# Side-chain replacements in a minibinder against a bacterial acyl carrier protein

The starting design is a helical, 74-residue minibinder set against a putative acyl carrier protein from bacteria.

Target: MELHERLEALFREVFDDERLVLTDETTARDISKWDSLAHINLMFSLEQAFGVRFKGNELADMKNIGELKAFLQAQQLR

Starting design: EEAVLRALSPEEHRALFERKVEEVVEIAAPVSPRDELERFKATTREFAGGKSPLGAAKMILRIYEMAEEHARQQ

Folding the sequences together gives this model.
């Protein structure tokens, strides 16, 4: 399954929204349920699904989904 | 440390899980609406339901670490 499809499925589960659609330009402000605790659950879910480890609050520093995908792709090449 | 965690019983793992869920809620409560707190608890317990007591304990300890880091950087 491609990265974008994996992220979409993961976000739909974390935010309990089967209709959620991601684009590379999607930001946290575009997802109304993206509160502080959802953010923490998302970080954990991403770590488990992709075998990565966030330092501090790195996810919050990413402007959009495109940056998240770039981060995840860089981790997979290491 | 993980060695200490592995020495605990399944009952102790379950107790640790429930205690840490409440600790995360306490960290988040000053800045989180009630429905956000309830959704967190429901989601976290759902994830834990698919894990052993040890797995659930490991999960919540990582989430607690993240919650502390997130609060400190706000």
């Amino acid at each position: 399954m491609e990265l974008h499809e994996r992220l979409e499925a993961l976000f739909r589960e974390v935010f309990d929204d089967e209709r959620l659609v991601l684009t590379d330009e999607t930001t946290a402000r575009d997802i109304s349920k993206w509160d502080s605790l959802a953010h923490i659950n998302l970080m954990f879910s991403l770590e488990q699904a992709f075998g990565v480890r966030f330092k501090g609050n790195e996810l919050a520093d990413m402007k959009n989904i495109g940056e998240l995908k770039a981060f995840l792709q860089a981790q997979q090449l290491r | 440390e993980e060695a200490v965690l592995r020495a605990l019983s399944p009952e102790e793992h379950r107790a640790l899980f429930e205690r840490k869920v409440e600790e995360v809620v306490e960290i988040a409560a000053p800045v989180s609406p009630r429905d956000e707190l309830e959704r967190f608890k429901a989601t976290t317990r759902e994830f834990a339901g698919g894990k052993s007591p040890l797995g659930a304990a490991k999960m919540i300890l990582r989430i607690y670490e993240m919650a502390e880091e997130h609060a400190r950087q706000q």

All structures and binding outcomes here are computational estimates, and none has been measured.

Residues belong to the binder unless labelled as the target's. A28 in helix 2 joins L37 and F40 in helix 3 around target L37, while E36 and R39 meet target D35. In helix 4, M59, R62, I63 and M66 gather around target F44.

Each design is made from the best so far, called the reference. Replacements carry forward only where stated.

## V24S/T43D

Problem: Would V24S/T43D disrupt binding to the target?

Solution: Yes, predicted binding is severely disrupted. V24 in helix 2 only grazes target L37, as T43 in helix 3 does target N41, and the variant has no reliable pose. Added polarity may disturb the fold or the interface, but neither replacement can be blamed alone.

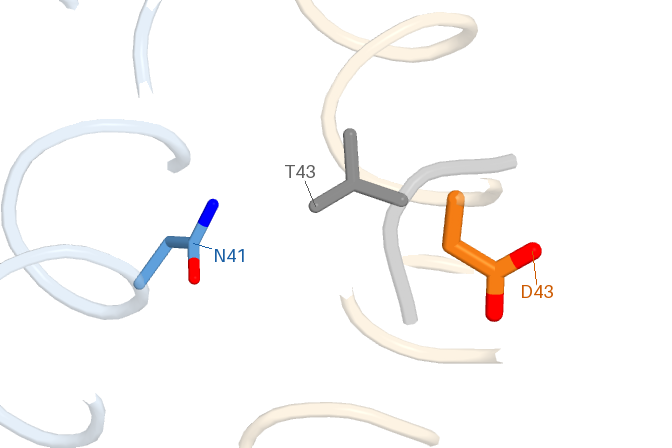
T43D beside target N41, with the old side chain gray, the new one orange and the target blue. Only one of the repeated predictions is pictured each time, with dashes for its possible hydrogen bonds; the text goes by what most predictions agree on, which may be fewer bonds.

## R62M

Problem: Following R62M, how does the binder compare with the reference?

Solution: It is predicted to bind worse. R62 lies against target F44 and the like-charged target R53, forms a salt bridge with target E47 and hydrogen-bonds to the backbone of target F54. Methionine can make neither polar link, which may be why its placement is uncertain.

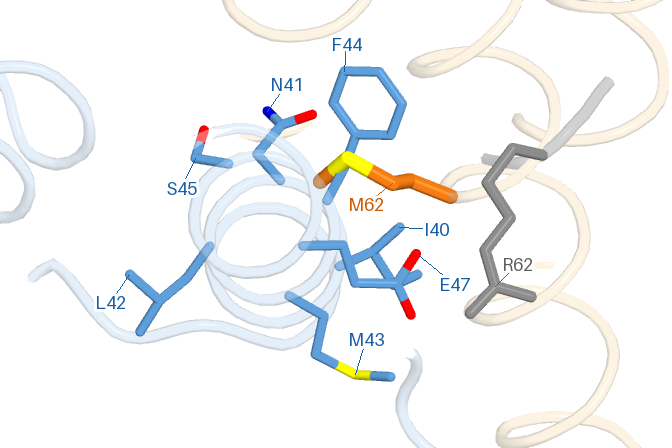
R62M laid onto the earlier pose, near target M43, F44 and E47.

## I63A

Problem: What is the net effect of I63A on binding?

Solution: A large predicted loss. I63 rests on target F44, and alanine probably leaves a gap beside that ring, although no dependable pose confirms this.

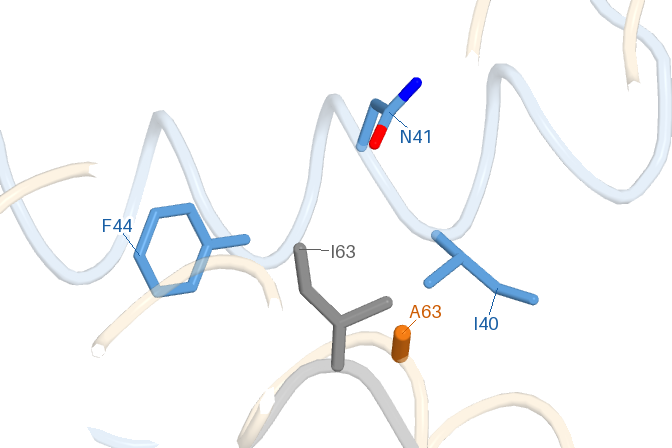
I63A laid onto the earlier pose, near target I40, N41 and F44.

## E1S/F47M

Problem: If you tried E1S/F47M, what would you anticipate?

Solution: A large predicted improvement, making this the reference. In helix 3, F47 lies against target E13, whereas M47 reaches target N41 and F44. I63 also gains target I40. Position 1 has no lasting contact either way, so flexible methionine is the likelier contributor, though it is not tested alone.

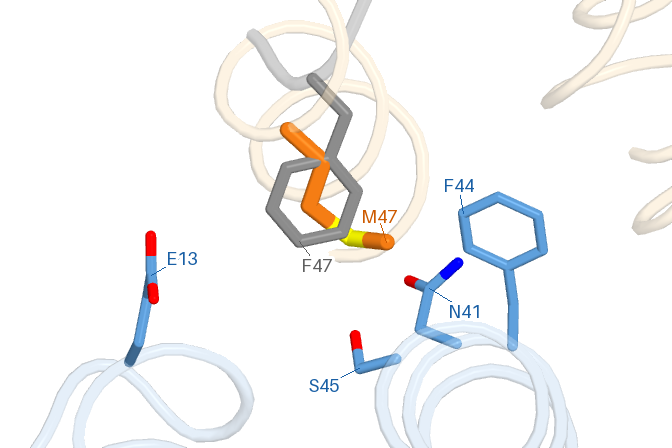
F47M with target E13, N41, F44 and S45.

## E65K

Problem: Is E65K expected to keep, gain or lose binding?

Solution: It is expected to lose binding heavily. E65 in helix 4 forms a salt bridge with target R53. Lysine presumably turns attraction into repulsion, and no convincing complex emerges.

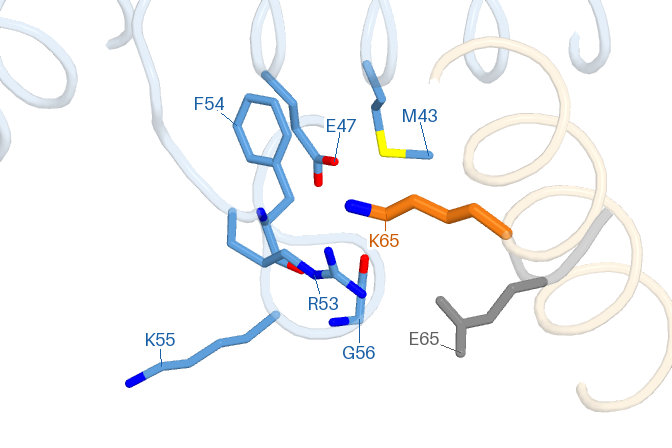
E65K laid onto the earlier pose, near target E47, R53 and K55.

## G50K

Problem: Would G50K disrupt binding?

Solution: Yes, predicted binding weakens. G50 in helix 3 has no stable partner. Lysine adds a salt bridge with target E13, but M47 loses target N41, so the charge pair may not repay the lost packing in this design.

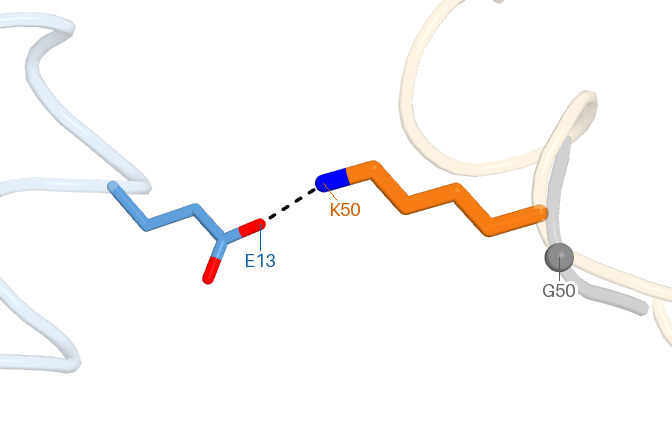
G50K with target E13.

## R39K

Problem: How does the binder compare with the reference after R39K?

Solution: It binds worse in the prediction. Lysine keeps the charge but loses the salt bridge with target D35, merely brushing target D16. F40 and T44 lose target N41, although H70 gains target S36 and H39. Arginine's longer reach and broad charged tip appear to matter.

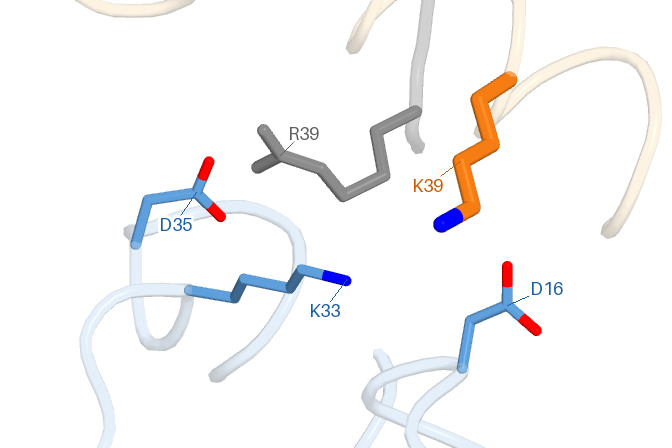
R39K with target D16, K33 and D35.

## M59W

Problem: What net effect does M59W have?

Solution: A large loss in computed binding. M59 sits against target F44, where a rigid, bulky indole probably cannot fit. The variant's pose is too uncertain to confirm a clash.

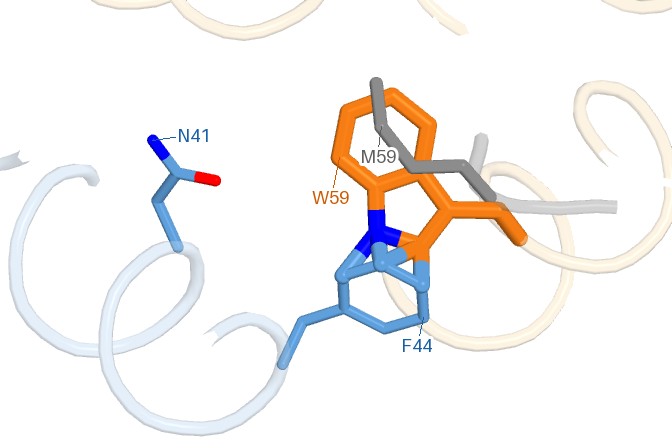
M59W with target N41 and F44.

## M66Y

Problem: What would you anticipate from M66Y?

Solution: A steep predicted decline. M66 nestles among target I40, M43, F44 and E47. Tyrosine yields no trustworthy pose, plausibly because its ring and hydroxyl crowd this largely nonpolar site.

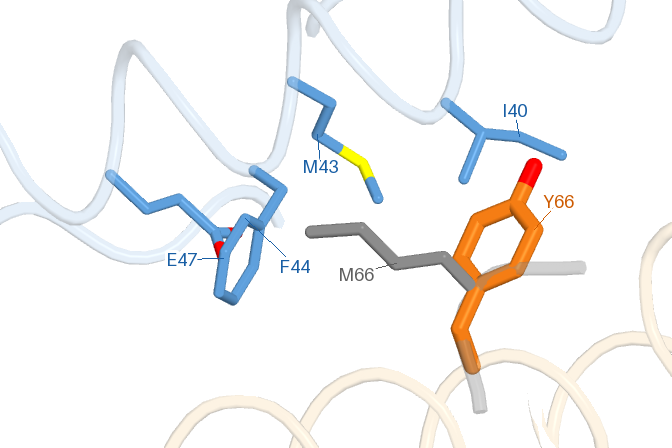
M66Y with target I40, M43, F44 and E47.

## E65R

Problem: Should E65R keep, gain or lose binding?

Solution: It is predicted to lose a great deal. Arginine cannot replace glutamate's salt bridge with target R53, and the binder again lacks a settled pose. Both positive replacements fare badly, suggesting that charge is the cause.

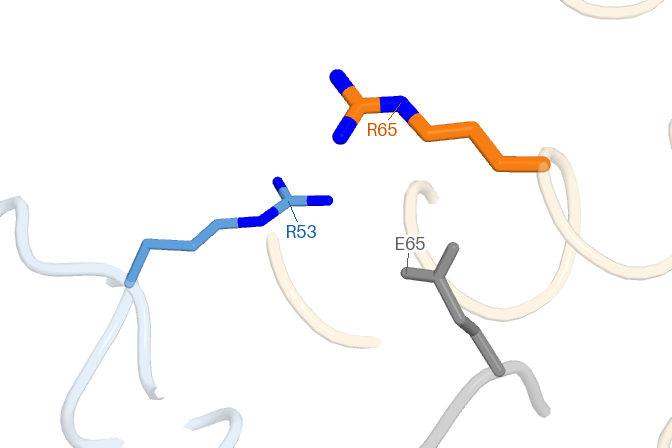
E65R laid onto the earlier pose, beside target R53.

## M47I/M66V

Problem: Would M47I/M66V disrupt binding?

Solution: Yes, modelled binding falls sharply. I47 trades target N41 and F44 for target E13. V66 keeps target I40 and M43 but loses target F44 and E47, while T43 gains target V14. Both branched side chains seem too short to reach target F44, but their effects cannot be separated.

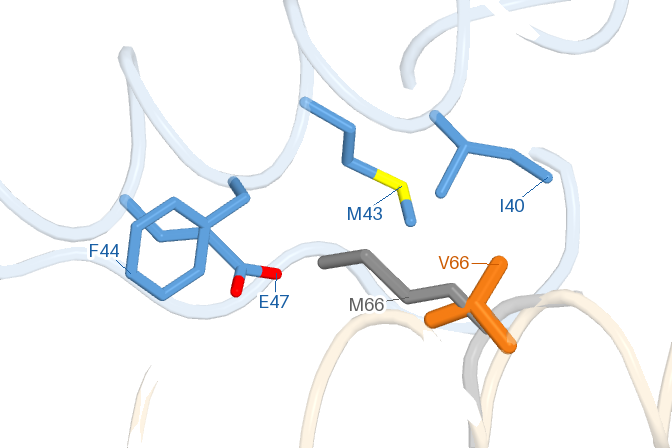
M66V with target I40, M43, F44 and E47.

## M66L/Q73S

Problem: Following M66L/Q73S, how does binding compare?

Solution: It is predicted to be comparable, so the reference stays. L66 keeps target M43 and F44 but loses target I40 and E47. Near the end of helix 4, S73 hydrogen-bonds to target N57, which glutamine only skims. H70 gains target I40 as I63 loses it, and M47 loses target N41. These gains and losses may cancel.

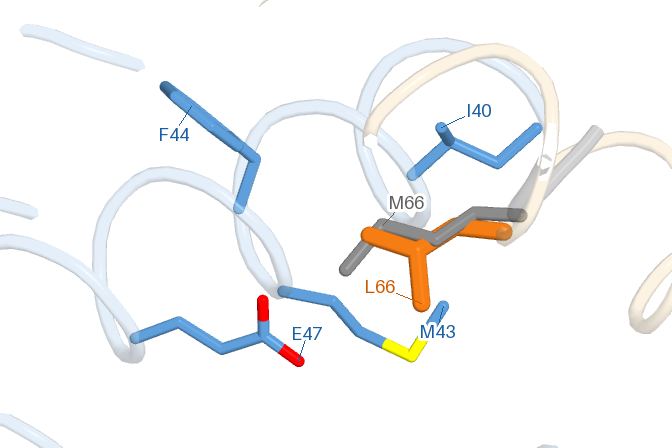
M66L with target I40, M43, F44 and E47.

## A28L

Problem: What is the net effect of A28L?

Solution: A predicted gain, and this becomes the reference. Alanine touches only target L37, while leucine spans target L37 and I40. S32 also gains target L37, and F40 and H70 gain target I40, though I63 loses it. The larger side chain probably covers this hydrophobic patch more fully.

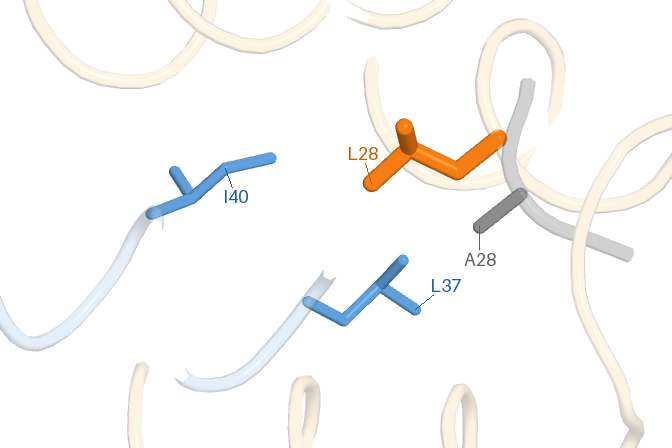
A28L with target L37 and I40.

## M47Y

Problem: If you tried M47Y, what would you expect?

Solution: A large predicted decline. Tyrosine gives up target N41 and F44 and finds no steady partner. S32 and L37 lose target L37, and F40 loses target I40, although H70 gains contacts. As with phenylalanine, a ring here seems unable to settle where methionine does.

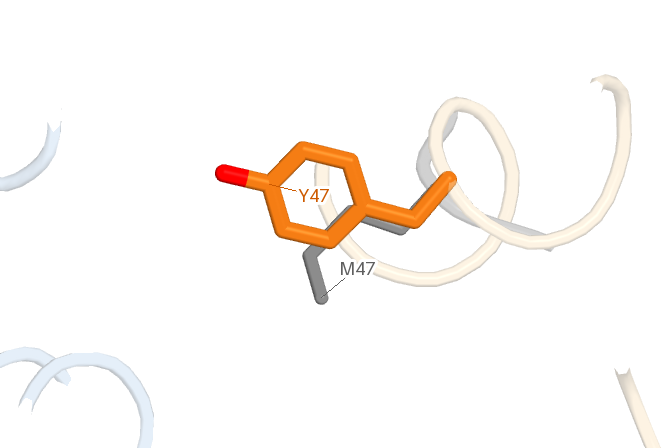
M47Y with the old binder laid onto the new pose and no target residue close enough to draw.

## H70V

Problem: Is H70V likely to keep, gain or lose binding?

Solution: A heavy loss is predicted. Both side chains touch target I40 from helix 4, so the local contact does not explain it. Elsewhere, R39, F40 and T43 lose their links to target D35, I40 and N41 respectively, suggesting that histidine helps seat the whole binder.

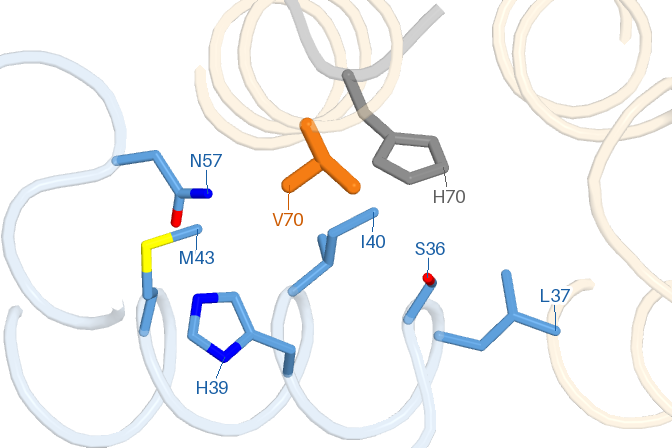
H70V with target S36, H39, I40 and N57.

## G50K in the L28 background

Problem: Would G50K disrupt binding with L28 present?

Solution: No, it enhances predicted binding and joins the reference. Lysine again supplies the salt bridge with target E13 that glycine lacks, but now M47 keeps target N41 and I63 regains target I40. The backgrounds differ only by A28L, which may steady the binder enough to accommodate the bridge.

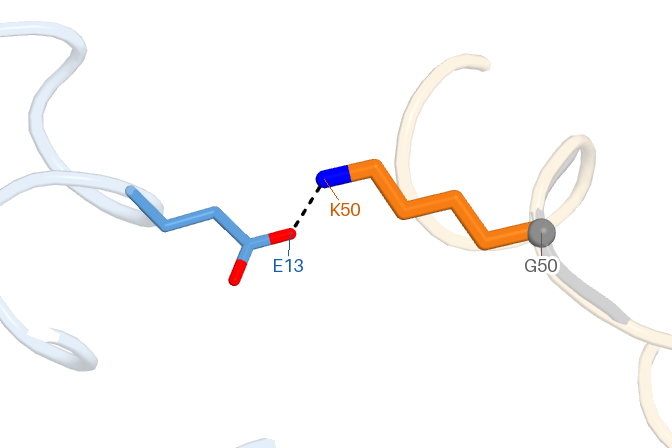
G50K beside target E13.

## E36R

Problem: After E36R, how does the binder compare with the reference?

Solution: It is predicted to bind far worse. E36 rests against target D35 despite their like charges, yet reversing its charge gives no reliable pose. The contacts do not explain this, though repulsion from nearby R39 is possible.

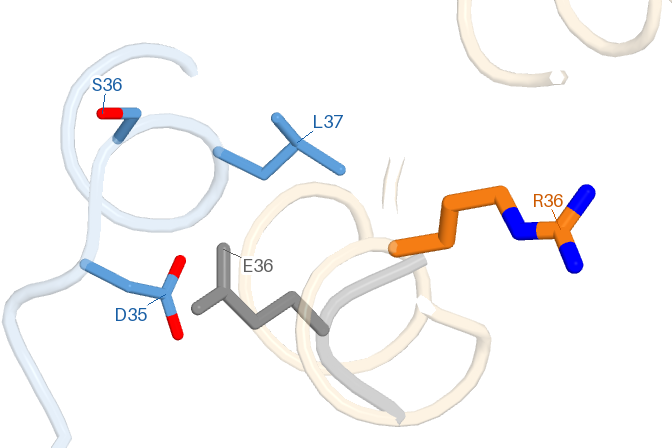
E36R laid onto the earlier pose, near target D35, S36 and L37.

## F40Y

Problem: What is the net effect of F40Y?

Solution: A large computed loss. F40 touches target L37, I40 and N41, whereas tyrosine keeps only the first. T43 and T44 lose target N41 and K51 loses target F44, although E69 gains target G56. The added hydroxyl probably fits poorly in this close packing.

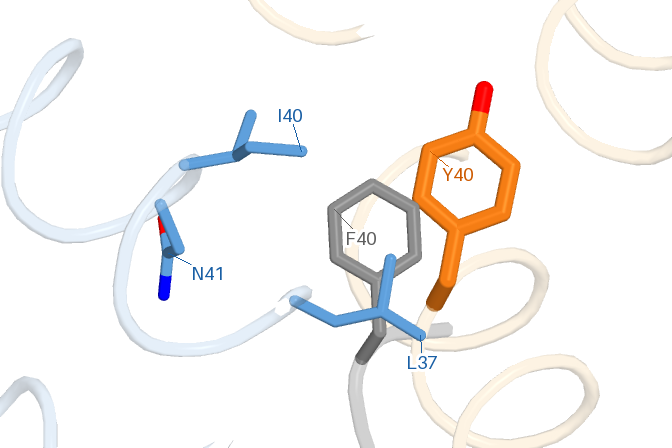
F40Y with target L37, I40 and N41.

## E36H

Problem: What outcome would you anticipate for E36H?

Solution: A steep predicted decline. Histidine replaces the like-charge contact with a hydrogen bond to target D35, but R39 loses its salt bridge there. F40 loses target I40 and T43 loses target N41. Both replacements at position 36 fit the idea that glutamate helps position R39.

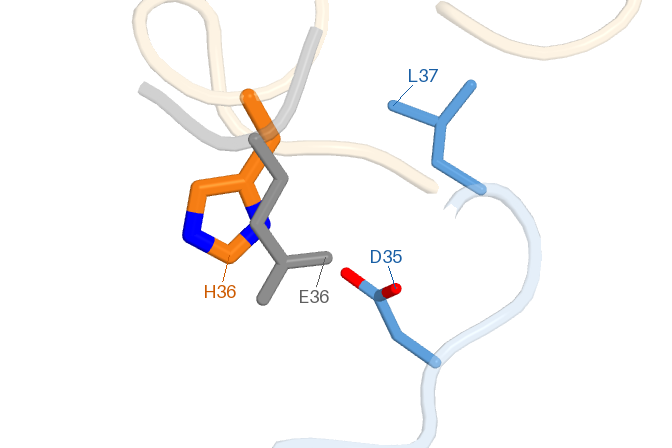
E36H near target D35 and L37, with the old binder laid onto the new pose.

## What this target wants from a binder

The best-ranked design carries E1S/A28L/F47M/G50K and is predicted to bind far better than the start, with a confidently modelled interface.

Final design: SEAVLRALSPEEHRALFERKVEEVVEILAPVSPRDELERFKATTREMAGKKSPLGAAKMILRIYEMAEEHARQQ

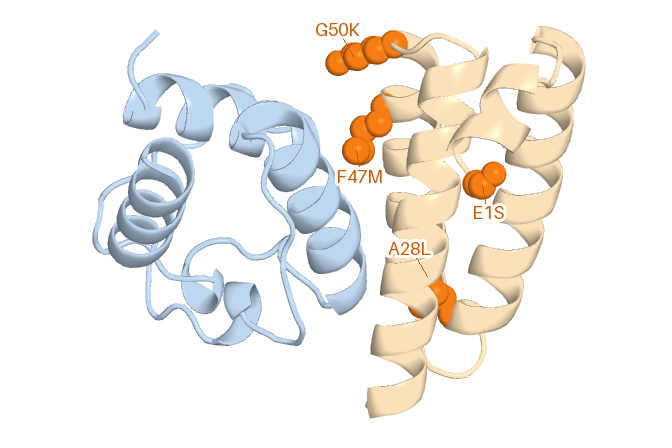
The final complex, with the target pale blue, the binder pale orange and side chains that differ from the start as orange spheres.

The predictions favor closely fitted hydrophobic side chains over two patches: L28, L37 and F40 around target L37, and M47, M59, I63 and M66 around target F44, with both groups reaching target I40. Leucine at 66 appears tolerable, at least alongside Q73S.

Around this core, they favor R39 facing target D35, R62 facing target E47 and E65 facing target R53, with E36 and H70 retained. K50 opposite target E13 helps only in the background containing L28.

They disfavor aromatic rings at 47, 59 and 66, tyrosine at 40, alanine at 63 and positive charge at 36 or 65. A new polar contact seems worthwhile only when the surrounding packing survives.